Client: Which surface of the target does this nanobody cover?

Consultant: It covers a helical face of a Helicobacter nucleotidyltransferase family protein, where hydrophobic side chains lie among charged and polar ones. The structures are modeled, so read every effect on binding as a prediction.

Client: Here are the sequences, numbered sequentially along each chain rather than by an antibody scheme.

Target: MRSELYLAYQKTTKGREMTTEQNNILSYLAVLKPELEKVGVTKLGLFGSYAKGNTHHNSDIDIVYEIDFDRFKNTIGGGFKYLVFFDKLQQQIQQQFNTDVDLCDASSMPLDKKETLLQGAIYV

Starting binder: QVQLQESGGGLVQPGGSLRLSCAASGYTSGTYAMNWVRQAPGEGREWVSGIDWDDGSTYYADSVKGRFTIARDNVKNTLYLLMDSLKSDDTAVYYCARPGLDLSTYDLRPYWGQGTQVTVSS

Folding the sequences together gives this model.
Amino acid sequence: MRSELYLAYQKTTKGREMTTEQNNILSYLAVLKPELEKVGVTKLGLFGSYAKGNTHHNSDIDIVYEIDFDRFKNTIGGGFKYLVFFDKLQQQIQQQFNTDVDLCDASSMPLDKKETLLQGAIYV
Amino acid sequence: QVQLQESGGGLVQPGGSLRLSCAASGYTSGTYAMNWVRQAPGEGREWVSGIDWDDGSTYYADSVKGRFTIARDNVKNTLYLLMDSLKSDDTAVYYCARPGLDLSTYDLRPYWGQGTQVTVSS
């Protein structure tokens, strides 16, 4: 049931007109995605108000990712390097769009929590 | 510093074909993905296609799959986009883009070209 609602939402989102802001963010993430995969990122997407198209002046850009920690550790490094890498990524996206960005690591998030929190996510 | 220069745009009729080029100069690395991104008038940027410069894997947006072909020339450091069966919806400025991946500074910010105009009109 919940998986069917999630899939239906994704199909509807793909079939509807996207805002200019959504397209700008998603195209930027799509450009980054292949290189992020090399360091262990397995999923990358937009969620929250920007993904739903109901933003206002002060809305944050909510970005979700999943990561293979072993690959990240073997390419970039573990511990403090993980925190610095994603802090820098967040800052770069904030600078690009002049808007606050929140990166959400969903790697260990239970499926039912993903279905509620990440409803309407658009993955690249 | 990496610089990207697109060329090959122009005016073409629906159903026509066009080949875009993106010449890369400066530091060359065979490990980056290279991308085509387009922007129609009054629209946001839309990712079109990408190629992994190392292993040659290609990726396409659903809107262009089967009509567009991305290709590379490692010797010339040139990226191509072969566009067939062009539609009016393909009218846009086409940019090539490449992520930065500086592991010493974690700088992923993309390099963008200046763009080349493609107009599909009868």

The first trial pairs Y106R with L108A in the binder's CDR3 loop. What happens?

Consultant: The variant is a far poorer predicted binder. In the start, binder Tyr106 lies against target Ile76, Val84, Phe85 and Lys88, while binder Leu108 meets target Leu36 and Phe85. With both replaced, no reliable pose emerges. Lost hydrophobic packing is a plausible cause, though this trial cannot separate the swaps. The start remains the current lead.

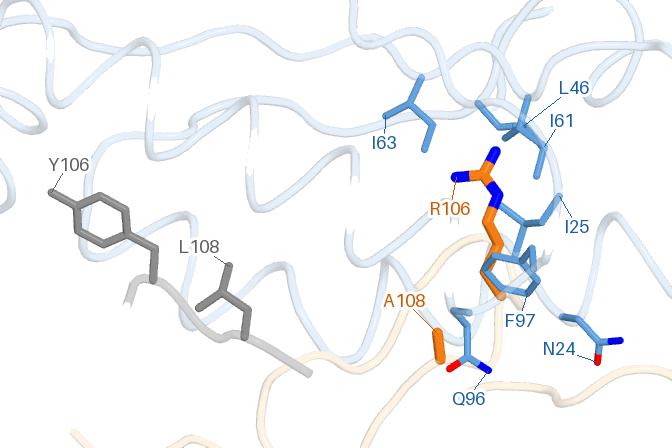
Y106R and L108A overlaid on the earlier pose, with old side chains gray, new ones orange and target residues blue, including Asn24, Ile25 and Phe97. The close-ups each come from a single predicted structure, whose polar contacts are dashed; a bond that most other predictions lack is treated as absent in the text.

Client: What about R109Y, in the same loop?

Consultant: It is predicted to bind far worse. Binder Arg109 rests against target Gln92, and the tyrosine variant cannot be placed with confidence. A rigid ring may fit poorly where a flexible, charged chain lay.

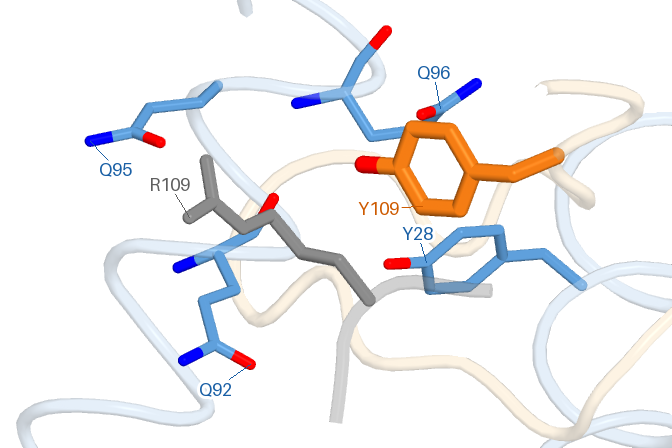
R109Y overlaid on the earlier pose, with target Tyr28, Gln92, Gln95 and Gln96.

Client: And A33S in CDR1 with D52N in CDR2?

Consultant: The pair is computed to be favorable, and both swaps enter the current lead. Binder Ser33 keeps alanine's contact with target Pro34 and adds a backbone hydrogen bond to target Glu35. Binder position 52 has no persistent contact before or after. The new bond may help, but neither swap can be credited alone.

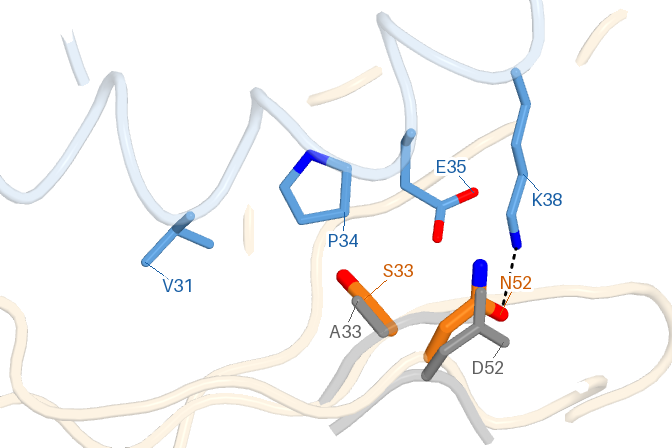
A33S and D52N, with target Val31, Pro34, Glu35 and Lys38.

Client: How does Y106G compare with that design?

Consultant: It makes a much poorer predicted binder. Glycine retains the backbone hydrogen bond to target Gln92 but loses all the ring's packing on target Ile76, Val84, Phe85 and Lys88. Binder Leu108 also leaves Phe85. A new backbone bond from binder Arg109 to Gln92 apparently cannot make up for uncovering this largely hydrophobic patch.

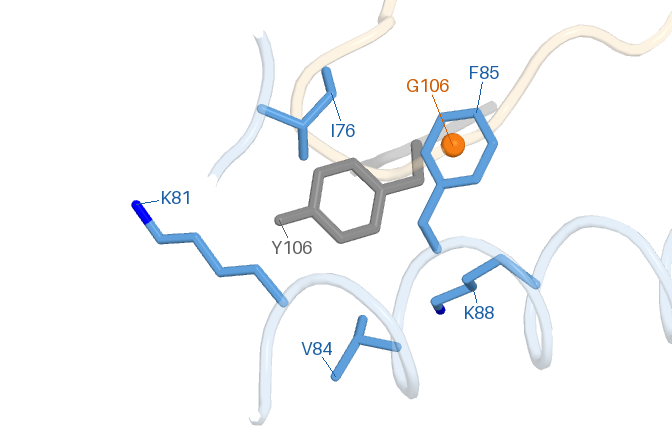
Y106G, with target Ile76, Lys81, Val84, Phe85 and Lys88.

Client: What does L101Y do in CDR3?

Consultant: This swap is predicted to bind worse and is dropped. The leucine lies against target Glu35, whereas tyrosine contacts target Val39 instead. The larger ring may not fit the leucine's place, although that exchange alone does not explain the loss.

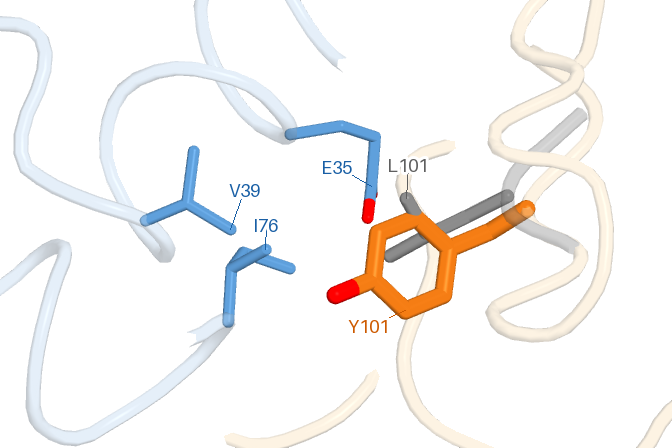
L101Y, with target Glu35, Val39 and Ile76.

Client: Suppose S33G comes together with Y106R?

Consultant: That combination is computed to be strongly unfavorable. Without a dependable pose, neither binder Ser33's contacts with target Pro34 and Glu35 nor the tyrosine's packing has a known replacement. Glycine could loosen CDR1, and removing the ring has already proved costly, but their shares are unresolved.

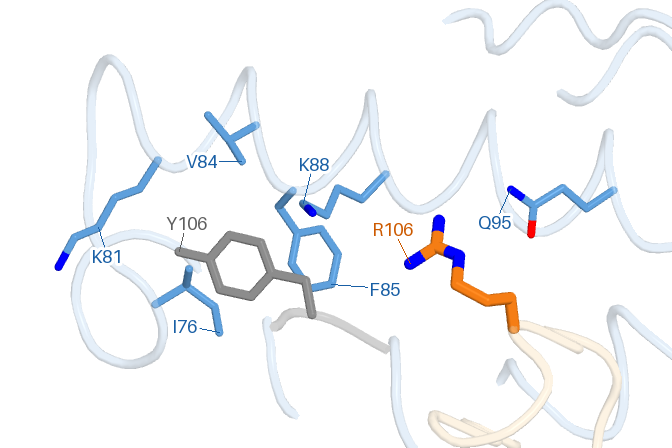
Y106R overlaid on the earlier pose, with target residues including Ile76, Val84, Phe85 and Lys88.

Client: How does G100S fare in CDR3?

Consultant: It gives a better predicted binder and joins the current lead. Binder Gly100 has no lasting target contact, and serine only grazes target Glu35, so contacts explain little. Serine allows fewer backbone conformations than glycine and might steady the loop.

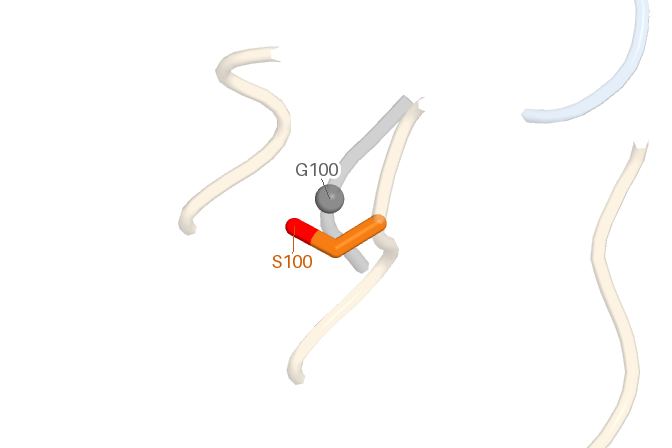
G100S, with no target residue close enough to be drawn.

Client: What happens with Y106R on its own?

Consultant: The variant is predicted to bind far worse. The tyrosine's seat on target Ile76, Val84, Phe85 and Lys88 gives way to an uncertain pose, so this swap alone suffices for a large loss. Arginine's positive charge probably suits neither the hydrophobic patch nor the neighboring lysines.

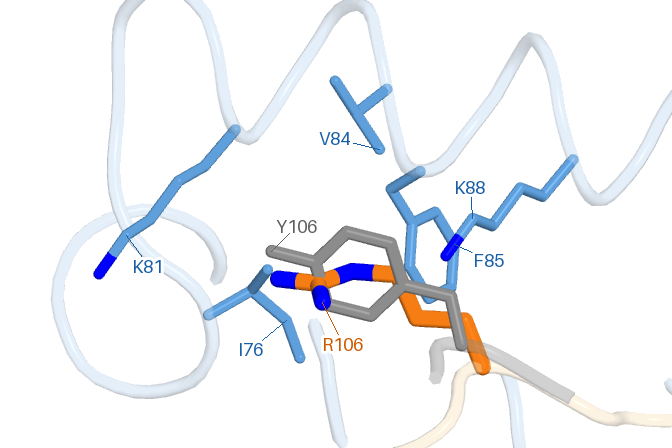
Y106R, with target Ile76, Lys81, Val84, Phe85 and Lys88.

Client: And an uncharged residue there, Y106N?

Consultant: That too is a far poorer predicted binder. Of the tyrosine's contacts, asparagine keeps only target Phe85, although binder Asp107 gains a hydrogen bond to target Gln92. Together with glycine and arginine, this suggests the patch needs a broad, mostly nonpolar surface against it.

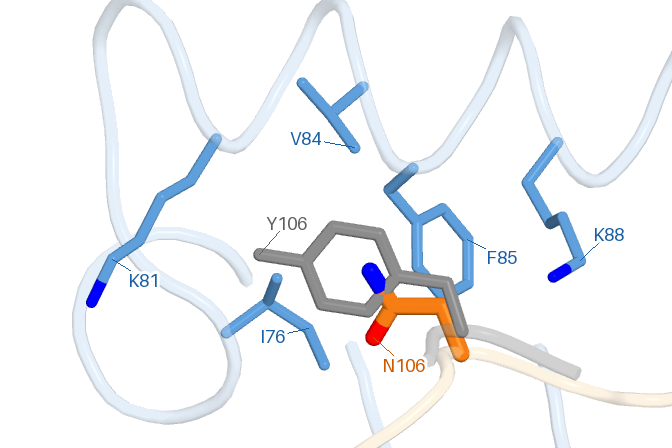
Y106N, with target Ile76, Lys81, Val84, Phe85 and Lys88.

Client: What comes of A97L with L108S, both in CDR3?

Consultant: Together they are computed to be highly unfavorable. In the current lead, binder Ala97 touches target Val31, and binder Leu108 sits by target Leu36 and Phe85. The variant has no trustworthy pose. Leucine might crowd the first site, serine might leave the second unfilled, or both.

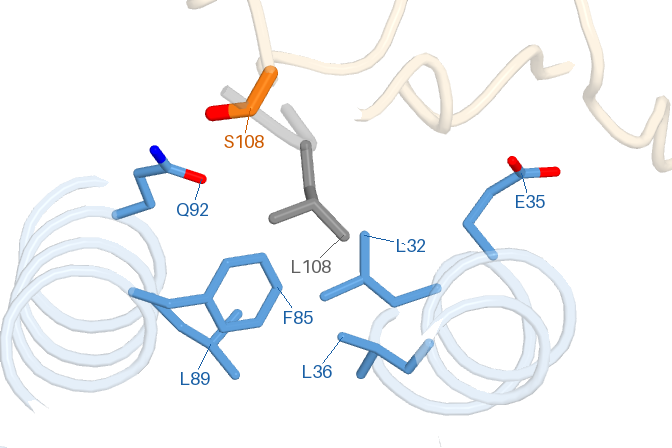
L108S overlaid on the earlier pose, with target residues including Leu32, Leu36, Phe85 and Leu89.

Client: What about N52Q in CDR2?

Consultant: Predicted binding is about the same, so Asn52 stays. Asparagine brushes target Lys38, and the longer glutamine brushes target Pro34 as well. Both amides seem too peripheral to contribute much.

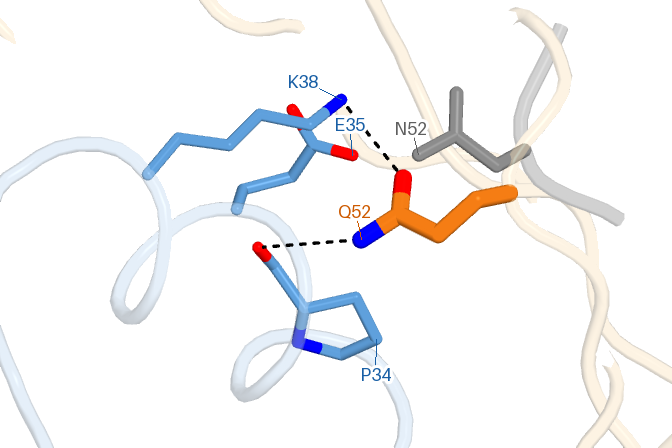
N52Q, with target Pro34, Glu35 and Lys38.

Client: And P110F in CDR3?

Consultant: The swap is computed to be roughly neutral and is not kept. Binder Pro110 contacts target Tyr28, Val31 and Leu32; phenylalanine keeps Tyr28 and Leu32, and the pose shifts. Binder Ser33 moves from target Pro34 and Glu35 to target Val31. Binder Thr31 gains a backbone hydrogen bond to target Lys38, while binder Arg45 loses one to target Asn24. These changes may cancel out.

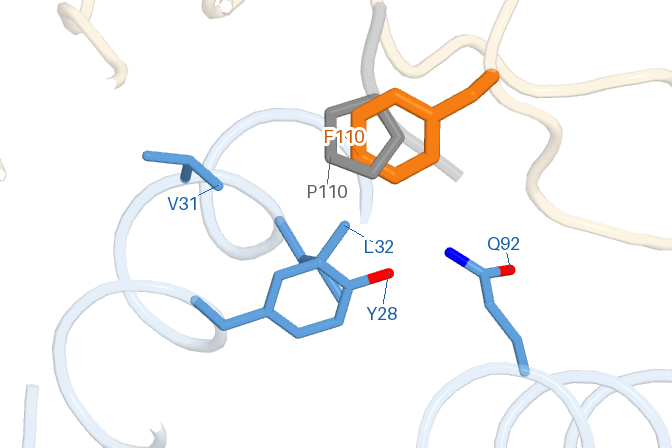
P110F, with target Tyr28, Val31, Leu32 and Gln92.

Client: How does P99V, also in CDR3, turn out?

Consultant: It is a far better predicted binder and becomes the current lead. Valine touches target Val31 and Glu35, just as proline does, but the surroundings change. Target Lys38 gains a backbone hydrogen bond with binder Tyr32 and a salt bridge with binder Asp54. Binder Leu108 trades target Phe85 for Glu35, and binder Tyr106 loses its backbone bond to target Gln92. Removing proline's backbone constraint may let the loops settle more favorably.

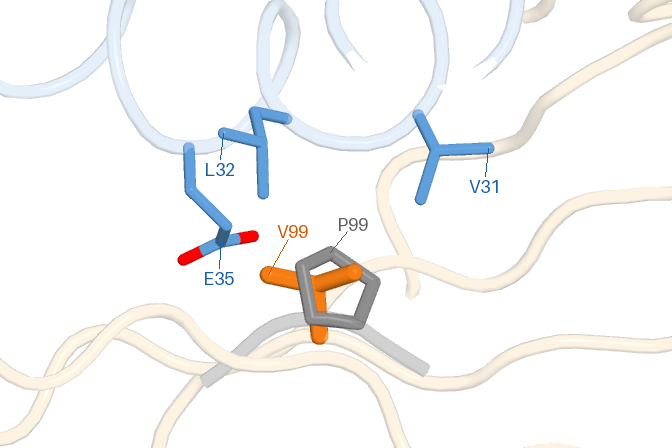
P99V, with target Val31, Leu32 and Glu35.

Client: What does N52Y do on that background?

Consultant: It leaves predicted binding essentially unchanged, and Asn52 stays. Where asparagine skims target Lys38, tyrosine lies against target Pro34 and Lys38 and hydrogen bonds to target Glu37 and the Pro34 backbone. Binder Tyr32 loses its bond to Lys38. That loss, plus the cost of stripping water from polar groups, may offset the gains.

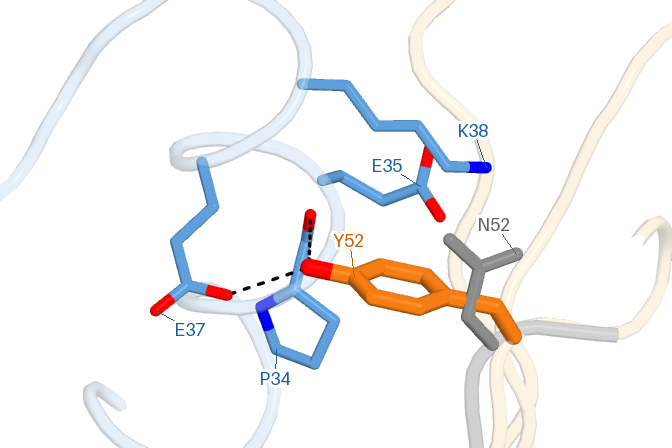
N52Y, with target Pro34, Glu35, Glu37 and Lys38.

Client: And T31V in CDR1 with P110A in CDR3?

Consultant: This pair is predicted to bind worse and is set aside. The binder's new valine rests on target Lys38, which threonine only grazes, but Ala110 loses proline's hold on target Tyr28, Val31 and Leu32. Elsewhere, binder Trp47 and Leu101 gain contacts, while Tyr32, Ser33 and Arg45 lose some. Uncovering the proline's patch is a plausible cause, though neither swap is isolated.

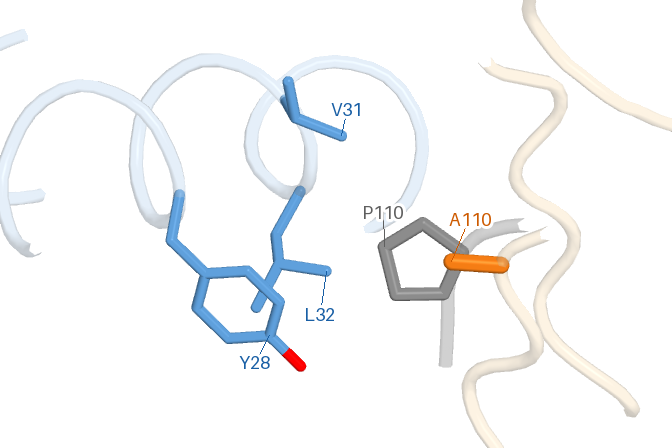
P110A, with target Tyr28, Val31 and Leu32.

Client: Which design ranks best overall?

Consultant: The one carrying A33S, D52N, P99V and G100S. It is a far better predicted binder than the start, with a confidently modeled interface.

Its sequence is: QVQLQESGGGLVQPGGSLRLSCAASGYTSGTYSMNWVRQAPGEGREWVSGINWDDGSTYYADSVKGRFTIARDNVKNTLYLLMDSLKSDDTAVYYCARVSLDLSTYDLRPYWGQGTQVTVSS

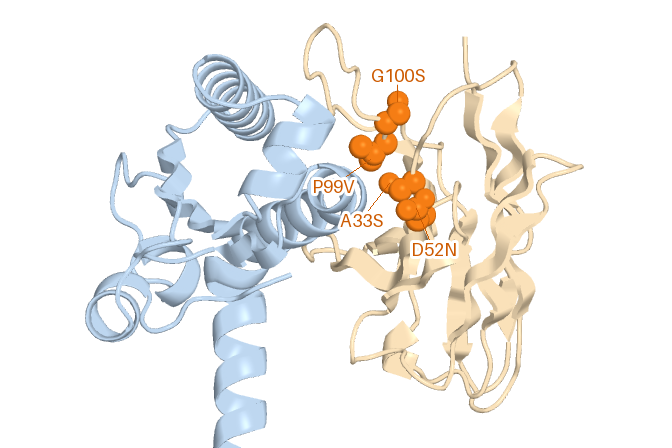
The final complex, with the target pale blue, the binder pale orange and side chains that differ from the start as orange spheres.

Client: What does this target want from a binder?

Consultant: The predictions favor hydrophobic cover from CDR3. The clearest case is aromatic Tyr106 on target Ile76, Val84, Phe85 and Lys88. Binder Leu108 covers target Leu32 and Leu36, and binder Pro110 covers the patch around target Tyr28, where phenylalanine is tolerated. In that loop they also favor valine over proline at 99, serine over glycine at 100, leucine at 101 and arginine at 109.

Polar contacts surround this core in the model: binder Ser33 with target Glu35, binder Tyr32 and Asp54 with target Lys38, and the binder's framework Arg45 with target Asn24 and Ser27. Extra contacts from binder position 52 bring no predicted gain.

The predictions argue against glycine, asparagine or arginine at binder position 106 and tyrosine at 101 or 109. Shrinking 108 or 110, or enlarging 97, also looks risky, though that evidence comes only from paired swaps.